The target was a DUF2249 domain-containing protein from an unclassified Mesorhizobium.

Target sequence: MGGKSPANFNEEQQDEPYDVRRLHAARKQSAIMSMFDGLEPGQTFSVILDFDPGRLMRQCEASFAGDLVWVCLEIGPPEWLIEIGKRETAR

Starting nanobody, numbered sequentially along the chain: QLQLVESGGGLVQAGGSLRLSCTASGSTNNMGWFRQGPGKEREFVAYIFGRRGYAYYADSVKGRFTISRDNAKNTLYLQMNSLKSEDTAVYYCAARRPHNQEGLVWGKGTRVTVSS

This is the structural model for those sequences.
Amino acid sequence: MGGKSPANFNEEQQDEPYDVRRLHAARKQSAIMSMFDGLEPGQTFSVILDFDPGRLMRQCEASFAGDLVWVCLEIGPPEWLIEIGKRETAR
Amino acid sequence: QLQLVESGGGLVQAGGSLRLSCTASGSTNNMGWFRQGPGKEREFVAYIFGRRGYAYYADSVKGRFTISRDNAKNTLYLQMNSLKSEDTAVYYCAARRPHNQEGLVWGKGTRVTVSS
């Protein structure tokens, strides 16, 4: 559900990263967590961050019992590009 | 199994240009270029999101490198202009499968040497 989450992980907007740099600082982490919480296993999205992602990663790990997808493509500072998701259960 | 084959690396004089290619054997989503210089960890160069192609670049290459893809040929390109000795590295193509259950798939790399 994730009612307030950006809906771009399921649409054409998967062709663009979620860029939180222009969001108010107090909303950056919660906006990303809303998207993460709304993912089904096997889904991912990319984010551009201008803050250290360590706490965000730990929060994602804590909120999902399965294996986290976390691929840090660009390591900051000043910017991080990360693919975040929920790994589908192996068959 | 998705395979990525890079080509186009070589020796080039500082200030020169070089174009890298990467052909994928199957369907891909996001694709990008990374590089590993002597004695360094692999680092991000450029990434292109989806088939319509939002491009994102590391600060060190902005304005000098251009990433693009030709979806009909299943091929990713990196146009490298105004090359510097610091650009010397093995360049790796990377891609995300459309339904992601694993991390990035990597090519074997192509070597670029920029001489002074």
């Amino acid at each position: 559900m994730g009612g307030k989450s950006p809906a771009n992980f399921n649409e054409e907007q998967q062709d663009e990263p979620y860029d939180v740099r222009r969001l108010h600082a107090a909303r950056k982490q919660s906006a990303i967590m809303s998207m993460f919480d709304g993912l089904e296993p096997g889904q991912t999205f990319s984010v551009i961050l201008d803050f250290d992602p360590g706490r965000l990663m730990r929060q994602c790990e804590a909120s999902f019992a399965g294996d986290l997808v976390w691929v840090c493509l660009e390591i900051g500072p000043p910017e991080w590009l990360i693919e975040i998701g929920k790994r589908e259960t192996a068959r | 199994q998705l395979q990525l084959v890079e080509s186009g690396g070589g020796l080039v004089q500082a200030g020169g240009s070089l174009r890298l290619s990467c052909t994928a054997s199957g369907s891909t989503n996001n694709m990008g270029w990374f590089r590993q210089g002597p004695g360094k960890e692999r680092e991000f160069v450029a990434y292109i999101f989806g088939r319509r192609g939002y491009a994102y670049y590391a600060d060190s290459v902005k304005g000098r490198f251009t990433i693009s893809r030709d979806n009909a040929k299943n091929t990713l390109y990196l146009q490298m202009n105004s090359l510097k000795s610091e650009d010397t590295a093995v360049y790796y193509c990377a891609a995300r499968r459309p339904h992601n259950q694993e991390g990035l798939v990597w090519g074997k790399g192509t070597r670029v040497t920029v001489s002074s």

All structures and outcomes were computed rather than measured, with each effect judged by comparing predicted interfaces.

## Step 1: R51K

Binder R51, which only grazed target D15, was swapped for lysine. The change was predicted to be neutral, and the starting nanobody remained the working design. Lysine grazed D15 in the same way, while binder F49 lost its contact with that residue and binder Q101 lost a backbone hydrogen bond to target R87. One long, positive side chain could apparently stand in for the other.

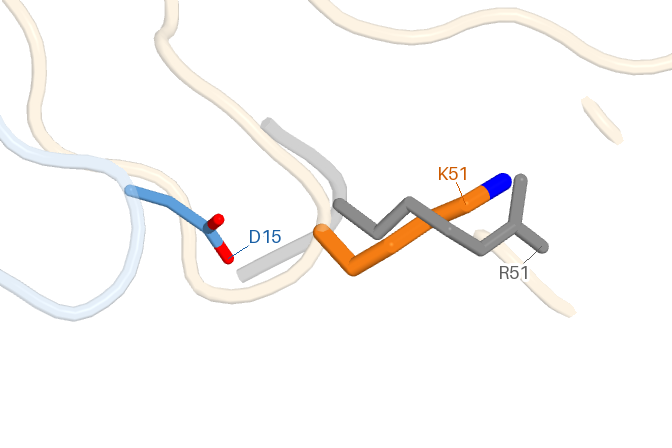
R51K is shown beside target D15, with the old side chain in gray, the new one in orange and the target in blue. The close-ups each come from a single predicted structure, whose polar contacts are dashed; only those that persist from model to model count as bonds in the text.

## Step 2: L104I

Isoleucine replaced binder L104, which lay against target L73. Predicted affinity was far lower, and leucine was kept. The variant could not be placed reliably on the target, leaving its contacts unknown. Both residues are hydrophobic and equal in size, so shape was the likely cause: isoleucine branches closer to the backbone.

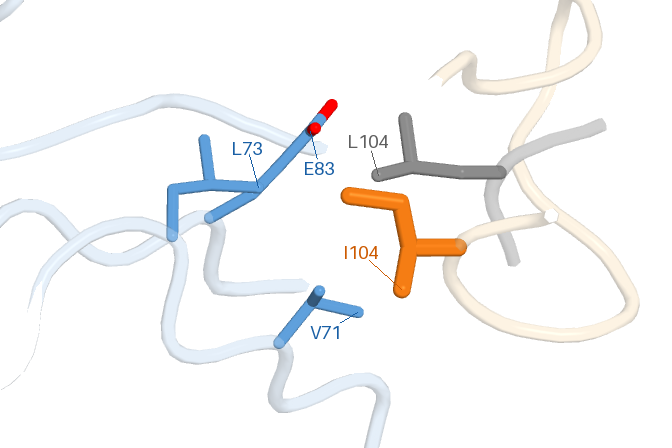
L104I is shown with target V71, L73 and E83.

## Step 3: F49R

Binder F49, whose ring rested on target D15, P17, S46 and L81, became arginine. The variant was predicted to bind much more weakly and was set aside. No dependable binding arrangement emerged. Although a positive charge might seem suited to target D15, arginine probably could not replace a flat, nonpolar surface spanning loop and strand residues.

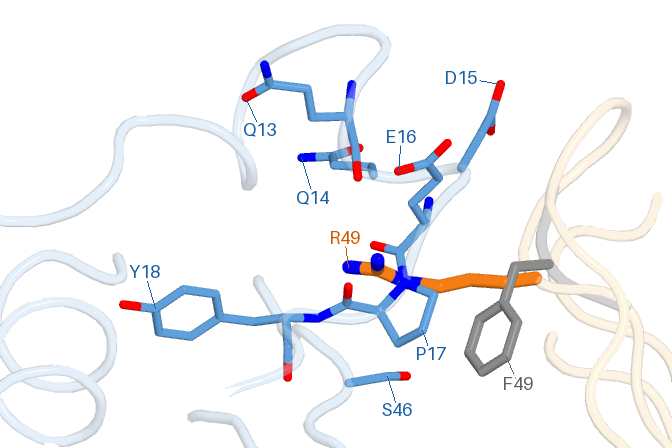
F49R is laid onto the earlier design's pose, with target residues including D15, E16, P17 and S46.

## Step 4: R52S

This swap put serine in place of binder R52, which had only a glancing contact with target D15. Predicted affinity was higher, and the variant became the working design. S52 made a backbone hydrogen bond to target D15, and binder R51 settled against the same residue, although binder F49 lost touch with target L81. A smaller side chain may have let this binder loop sit closer to the target's loop.

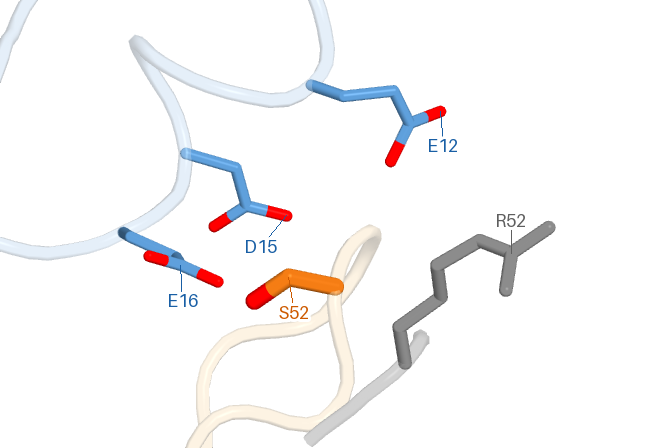
R52S is shown near target E12, D15 and E16.

## Step 5: F49L

Leucine replaced binder F49, which now contacted target D15, P17 and S46. The swap was predicted to be strongly deleterious and was dropped. The modelled complex was too uncertain to interpret. With both a charged and an aliphatic replacement faring badly, the position appeared to need the size or flatness of the ring as well as its hydrophobicity.

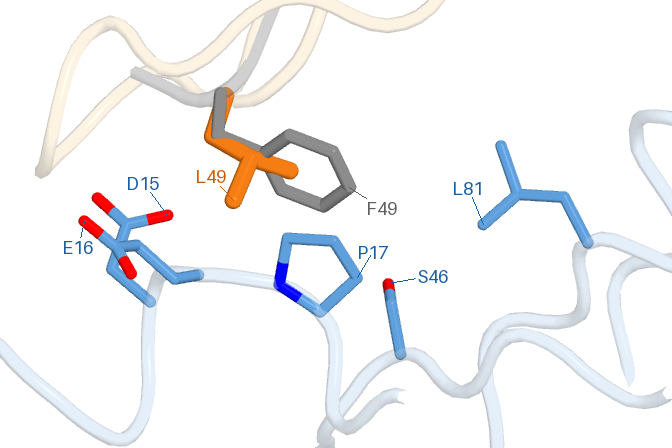
F49L is overlaid on the earlier design's pose, with target D15, E16, P17, S46 and L81.

## Step 6: S52R/Y54H/G103W

Three binder residues changed together. S52 had made a backbone hydrogen bond to target D15, Y54 had covered target E16 and P17, and G103 had just reached target V71. The combination underperformed the working design by a wide margin in silico and was not kept.

It had no reliable placement. Reversing step 4 probably cost something, histidine offered a smaller ring, and tryptophan may have crowded the space around the former glycine. No single swap could be blamed.

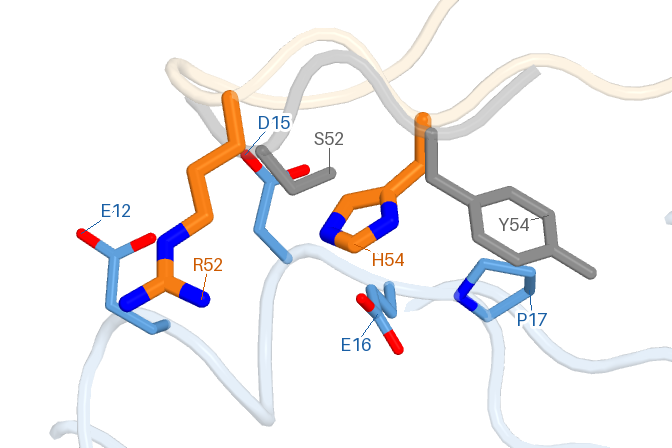
Y54H and S52R are laid onto the earlier design's pose beside target E12, D15, E16 and P17.

## Step 7: Y47F/Y56L/L104N

Before these swaps, binder Y47 touched target L73 and L81, and binder L104 touched target V71 and L73. Binder Y56 lay on target I48 and L81 and hydrogen-bonded to E74 and E79. Predicted affinity was much lower for the variant, so the working design stood.

New contacts could not be assigned with confidence. Leucine cannot make side-chain hydrogen bonds, asparagine is a poor partner for a hydrophobic patch, and phenylalanine lacks tyrosine's hydroxyl. Any of these could have contributed.

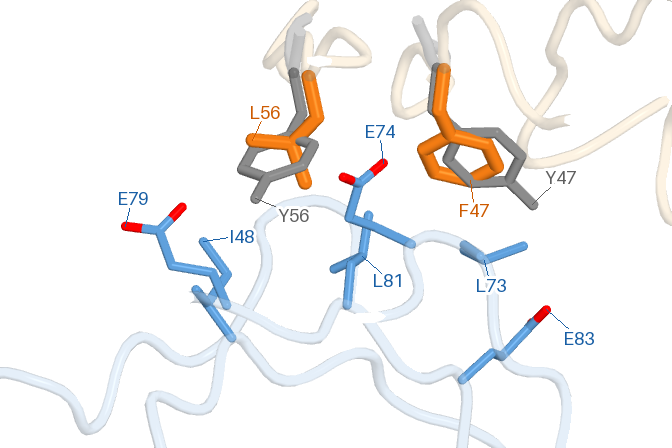
Y56L and Y47F are shown with target I48, L73, E74, E79, L81 and E83.

## Step 8: N30M

Binder N30, in light contact with target D15 and E83, was changed to methionine. The variant was predicted to bind far more weakly, and asparagine stayed. There was no trustworthy complex to inspect, and the faint original contacts did not explain so large a loss. A short polar residue may have supported the binder loop's shape or better suited the acidic surroundings.

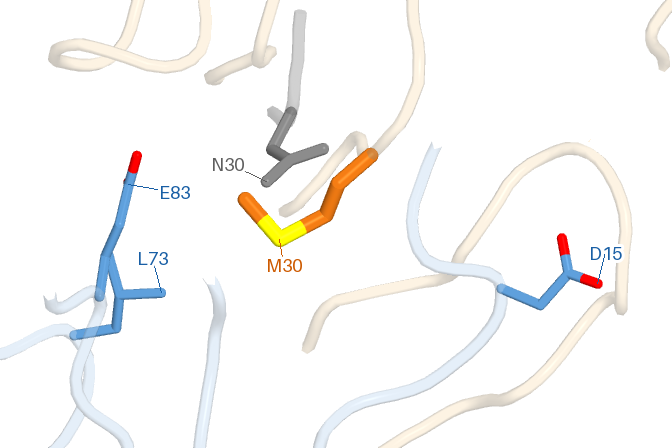
N30M is shown among target D15, L73 and E83.

## Step 9: R51P

Proline replaced binder R51, which both leaned on target D15 and made a backbone hydrogen bond to it. This was predicted to be deleterious and was not carried forward. P51 only brushed target Q13 and D15, and binder S52 also lost its backbone bond to D15. Proline has no backbone NH, restricts the chain's angles and carries no charge, all plausible reasons for a looser hold on the aspartate.

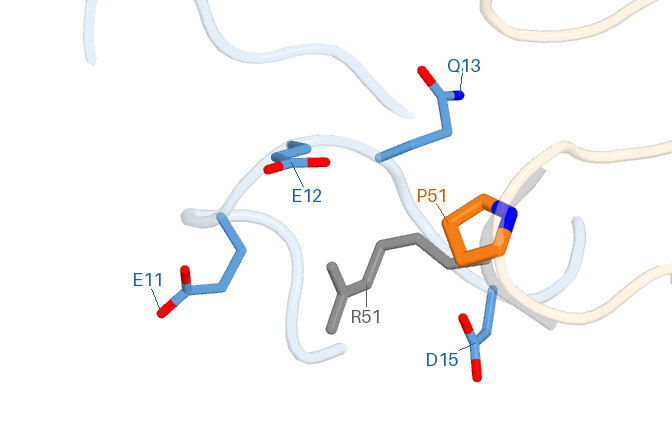
R51P is shown with target E11, E12, Q13 and D15.

## Step 10: Q101P

Proline replaced binder Q101, which had contacted target V69 and R87, hydrogen-bonded to the backbone of target G42 and made a backbone hydrogen bond to R87. The variant was predicted to bind more tightly and became the working design. P101 retained only a slight touch on target V69, so the contacts did not explain the gain. Proline may have stiffened the binder loop in a suitable shape.

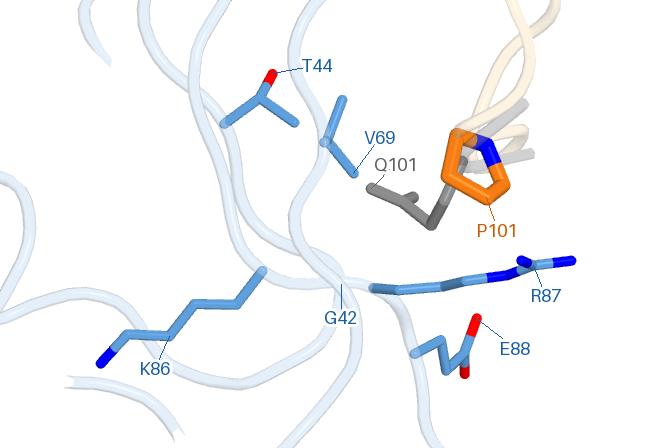
Q101P is shown with target residues including G42, V69, R87 and E88.

## Step 11: T28I

Binder T28, which had no consistent contact with the target, became isoleucine. Predicted affinity was essentially unchanged, and the swap was not adopted. I28 found no steady partner either, which probably accounted for the tolerance. Binder S52 gained a contact with target E16, and binder R96 with target V71, without evident benefit.

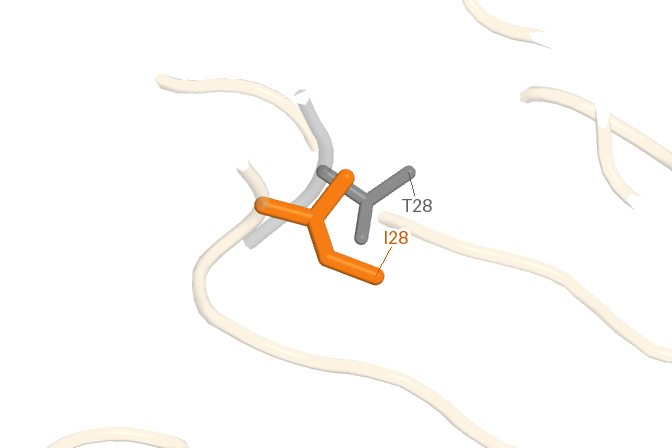
T28I is shown with no target residue close enough to be drawn.

## Step 12: N30L/F49R/P101I

Binder N30 had skimmed target D15 and E83, binder F49 had rested on target D15, P17 and S46, and binder P101 had grazed target V69. Swapping all three was predicted to be strongly deleterious, and none was retained.

The model nevertheless showed new contacts. R49 formed salt bridges with target D15 and E83, hydrogen-bonded to target T44 and the backbones of Q14 and T44, and touched target F45. I101 lay against target D67, V69 and R87, while L30 barely reached target L73 and E83. Despite further gains elsewhere, target D15 lost its backbone bond with binder G50 and its packing with binder R51, and target E74 lost its bond with binder Y56. The new polar pairings apparently did not repay what was displaced. Steps 3 and 8 cast suspicion on positions 49 and 30, though the swaps were not separated here.

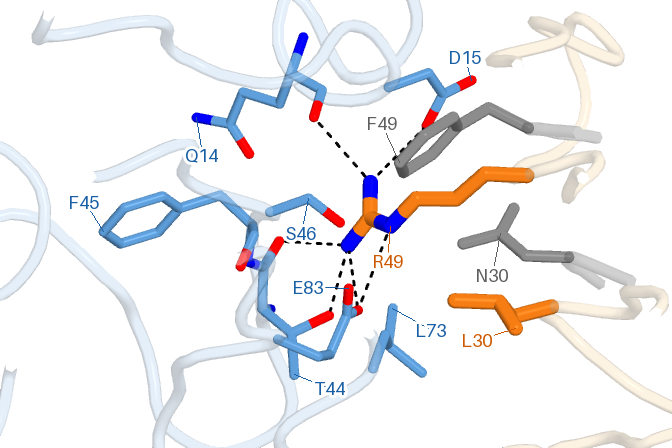
F49R and N30L are shown with target Q14, D15, T44, F45, S46, L73 and E83.

## Step 13: R51Q

Glutamine took the place of binder R51, still packed against target D15 and linked to it by a backbone hydrogen bond. The variant underperformed in silico, so arginine remained. Q51 kept the backbone bond but lost the packing. Since lysine had been tolerated, albeit before R52S, and both uncharged replacements had not, a long positive side chain seemed to suit this acidic stretch of the target.

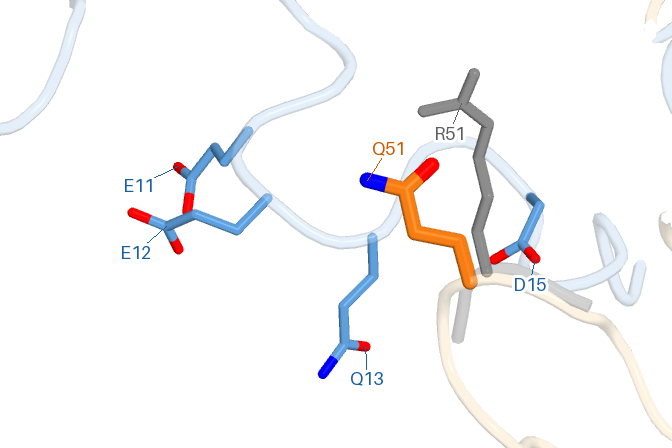
R51Q is shown beside target E11, E12, Q13 and D15.

## Step 14: G50R/Y56H/E102K

Binder G50 had made a backbone hydrogen bond to target D15, and binder E102 a salt bridge with target R87. Binder Y56 had covered target I48 and L81 while hydrogen-bonding to E74 and E79. Together the swaps outperformed the working design in silico, and all three were carried forward.

H56 preserved tyrosine's packing and hydrogen-bond partners. R50 only grazed target D15, and K102 lay against target R87 with no salt bridge. Binder S52 added packing on target D15 and a hydrogen bond to its backbone, while binder N100 gained a backbone bond to target R87. These neighboring adjustments, or extra positive charge facing a largely acidic site, may have helped, but the credit belonged to the set.

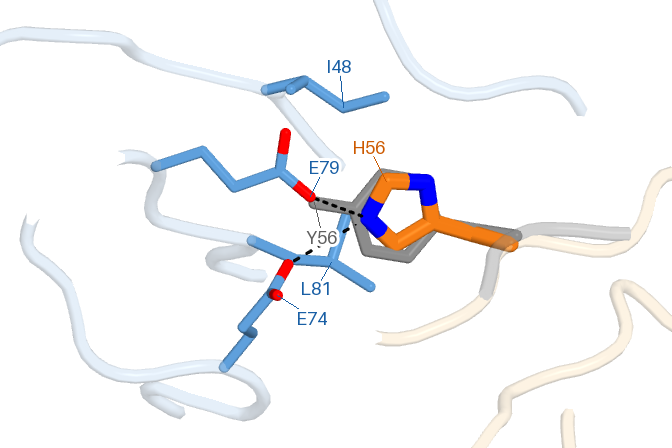
Y56H is shown with target I48, E74, E79 and L81.

## Step 15: N100Y

Tyrosine replaced binder N100, which had made a backbone hydrogen bond to target R87, rested on target E88 and hydrogen-bonded to its backbone. Predicted affinity was lower, and the swap was rejected. Y100 had no lasting target contact. Binder K102 lost target R87 and binder L104 lost target V71, although binder P101 and R96, respectively, picked up those partners. Binder K62 also came near the like charge of target R21. The bulky ring probably could not fit where the small amide had bonded.

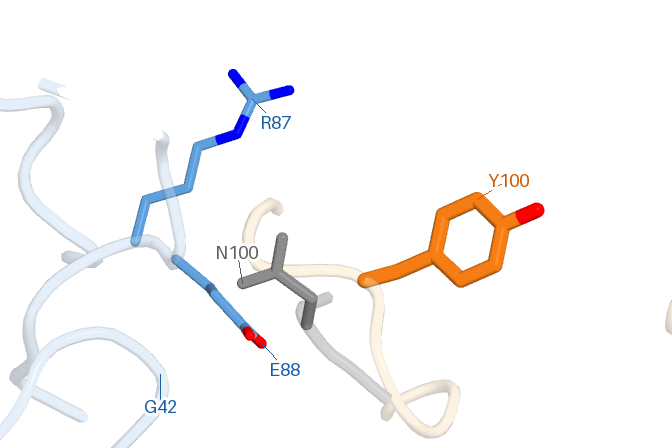
N100Y is shown near target G42, R87 and E88.

## Step 16: R50Y/H56K/N100Y

Binder R50 had lightly touched target D15, binder H56 had engaged target I48, L81, E74 and E79, and binder N100 had bonded to target R87 and E88. With all three swapped, the nanobody was predicted to bind much more weakly, and the working design was left unchanged.

No convincing placement was found. N100Y had already been unfavorable alone, and the larger loss suggested a further cost from one or both of the other swaps. Lysine at 56 might complement the glutamates, but it lacked the ring shared by tyrosine and histidine.

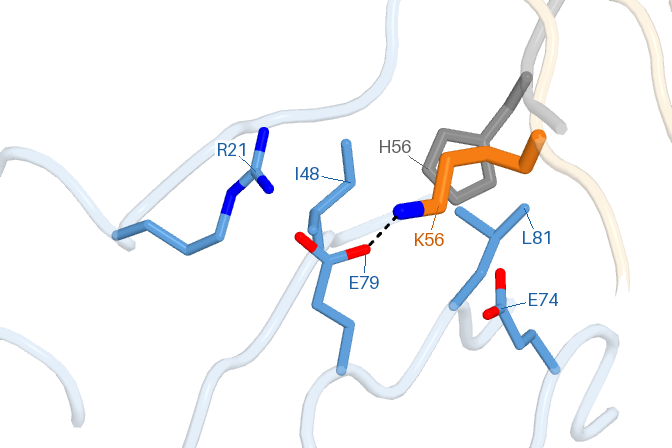
H56K is shown with target R21, I48, E74, E79 and L81.

## The resulting design

The best design overall was the one from step 14, carrying G50R/R52S/Y56H/Q101P/E102K. Its predicted affinity was far higher than that of the starting nanobody, and its interface was modelled with confidence.

Final sequence: QLQLVESGGGLVQAGGSLRLSCTASGSTNNMGWFRQGPGKEREFVAYIFRRSGYAHYADSVKGRFTISRDNAKNTLYLQMNSLKSEDTAVYYCAARRPHNPKGLVWGKGTRVTVSS

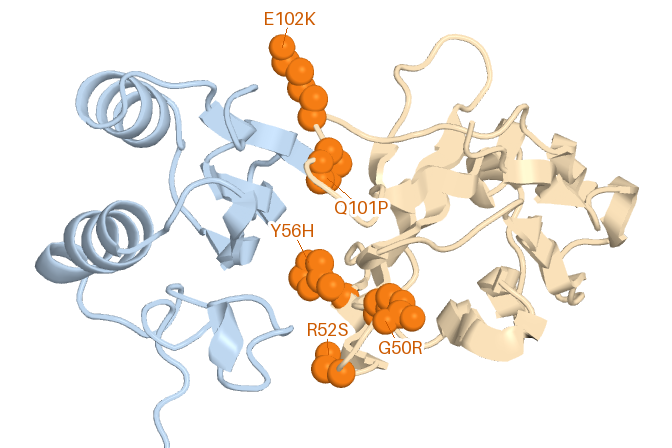
The whole final complex is shown with the target in pale blue, the binder in pale orange and the side chains that differ from the start as orange spheres.

## What the predictions favored

The predictions favored hydrophobic cover for the target's strands, with binder F34, F44, Y47 and L104 gathered around target L73 and extending to V71 and L81. Leucine at 104 was strongly preferred to isoleucine. Nearby, tyrosine or histidine at binder 56 supplied a polar ring that both covered target I48 and L81 and bonded to E74 and E79. Binder R96 formed a salt bridge with target E83, and binder D59 sat near the like charge of target E79, but these two, like F34 and F44, were never varied.

Along the target loop from D15 to P17, the favored binder had aromatic rings at 49 and 54, a long positive residue at 51 and a small serine at 52, although Y54 was never tested alone. Toward target R87 and E88, it had a compact hydrogen-bonding asparagine at 100, followed by proline at 101. Binder R50, H56 and K102 were supported only as a group.

The predictions argued against removing the binder's ring at 49, putting proline or glutamine at 51, or replacing the asparagines at 30 and 100 with larger, more hydrophobic residues. Positive charge suited parts of this acidic site, but no variant that traded an interface ring for arginine or lysine was favored.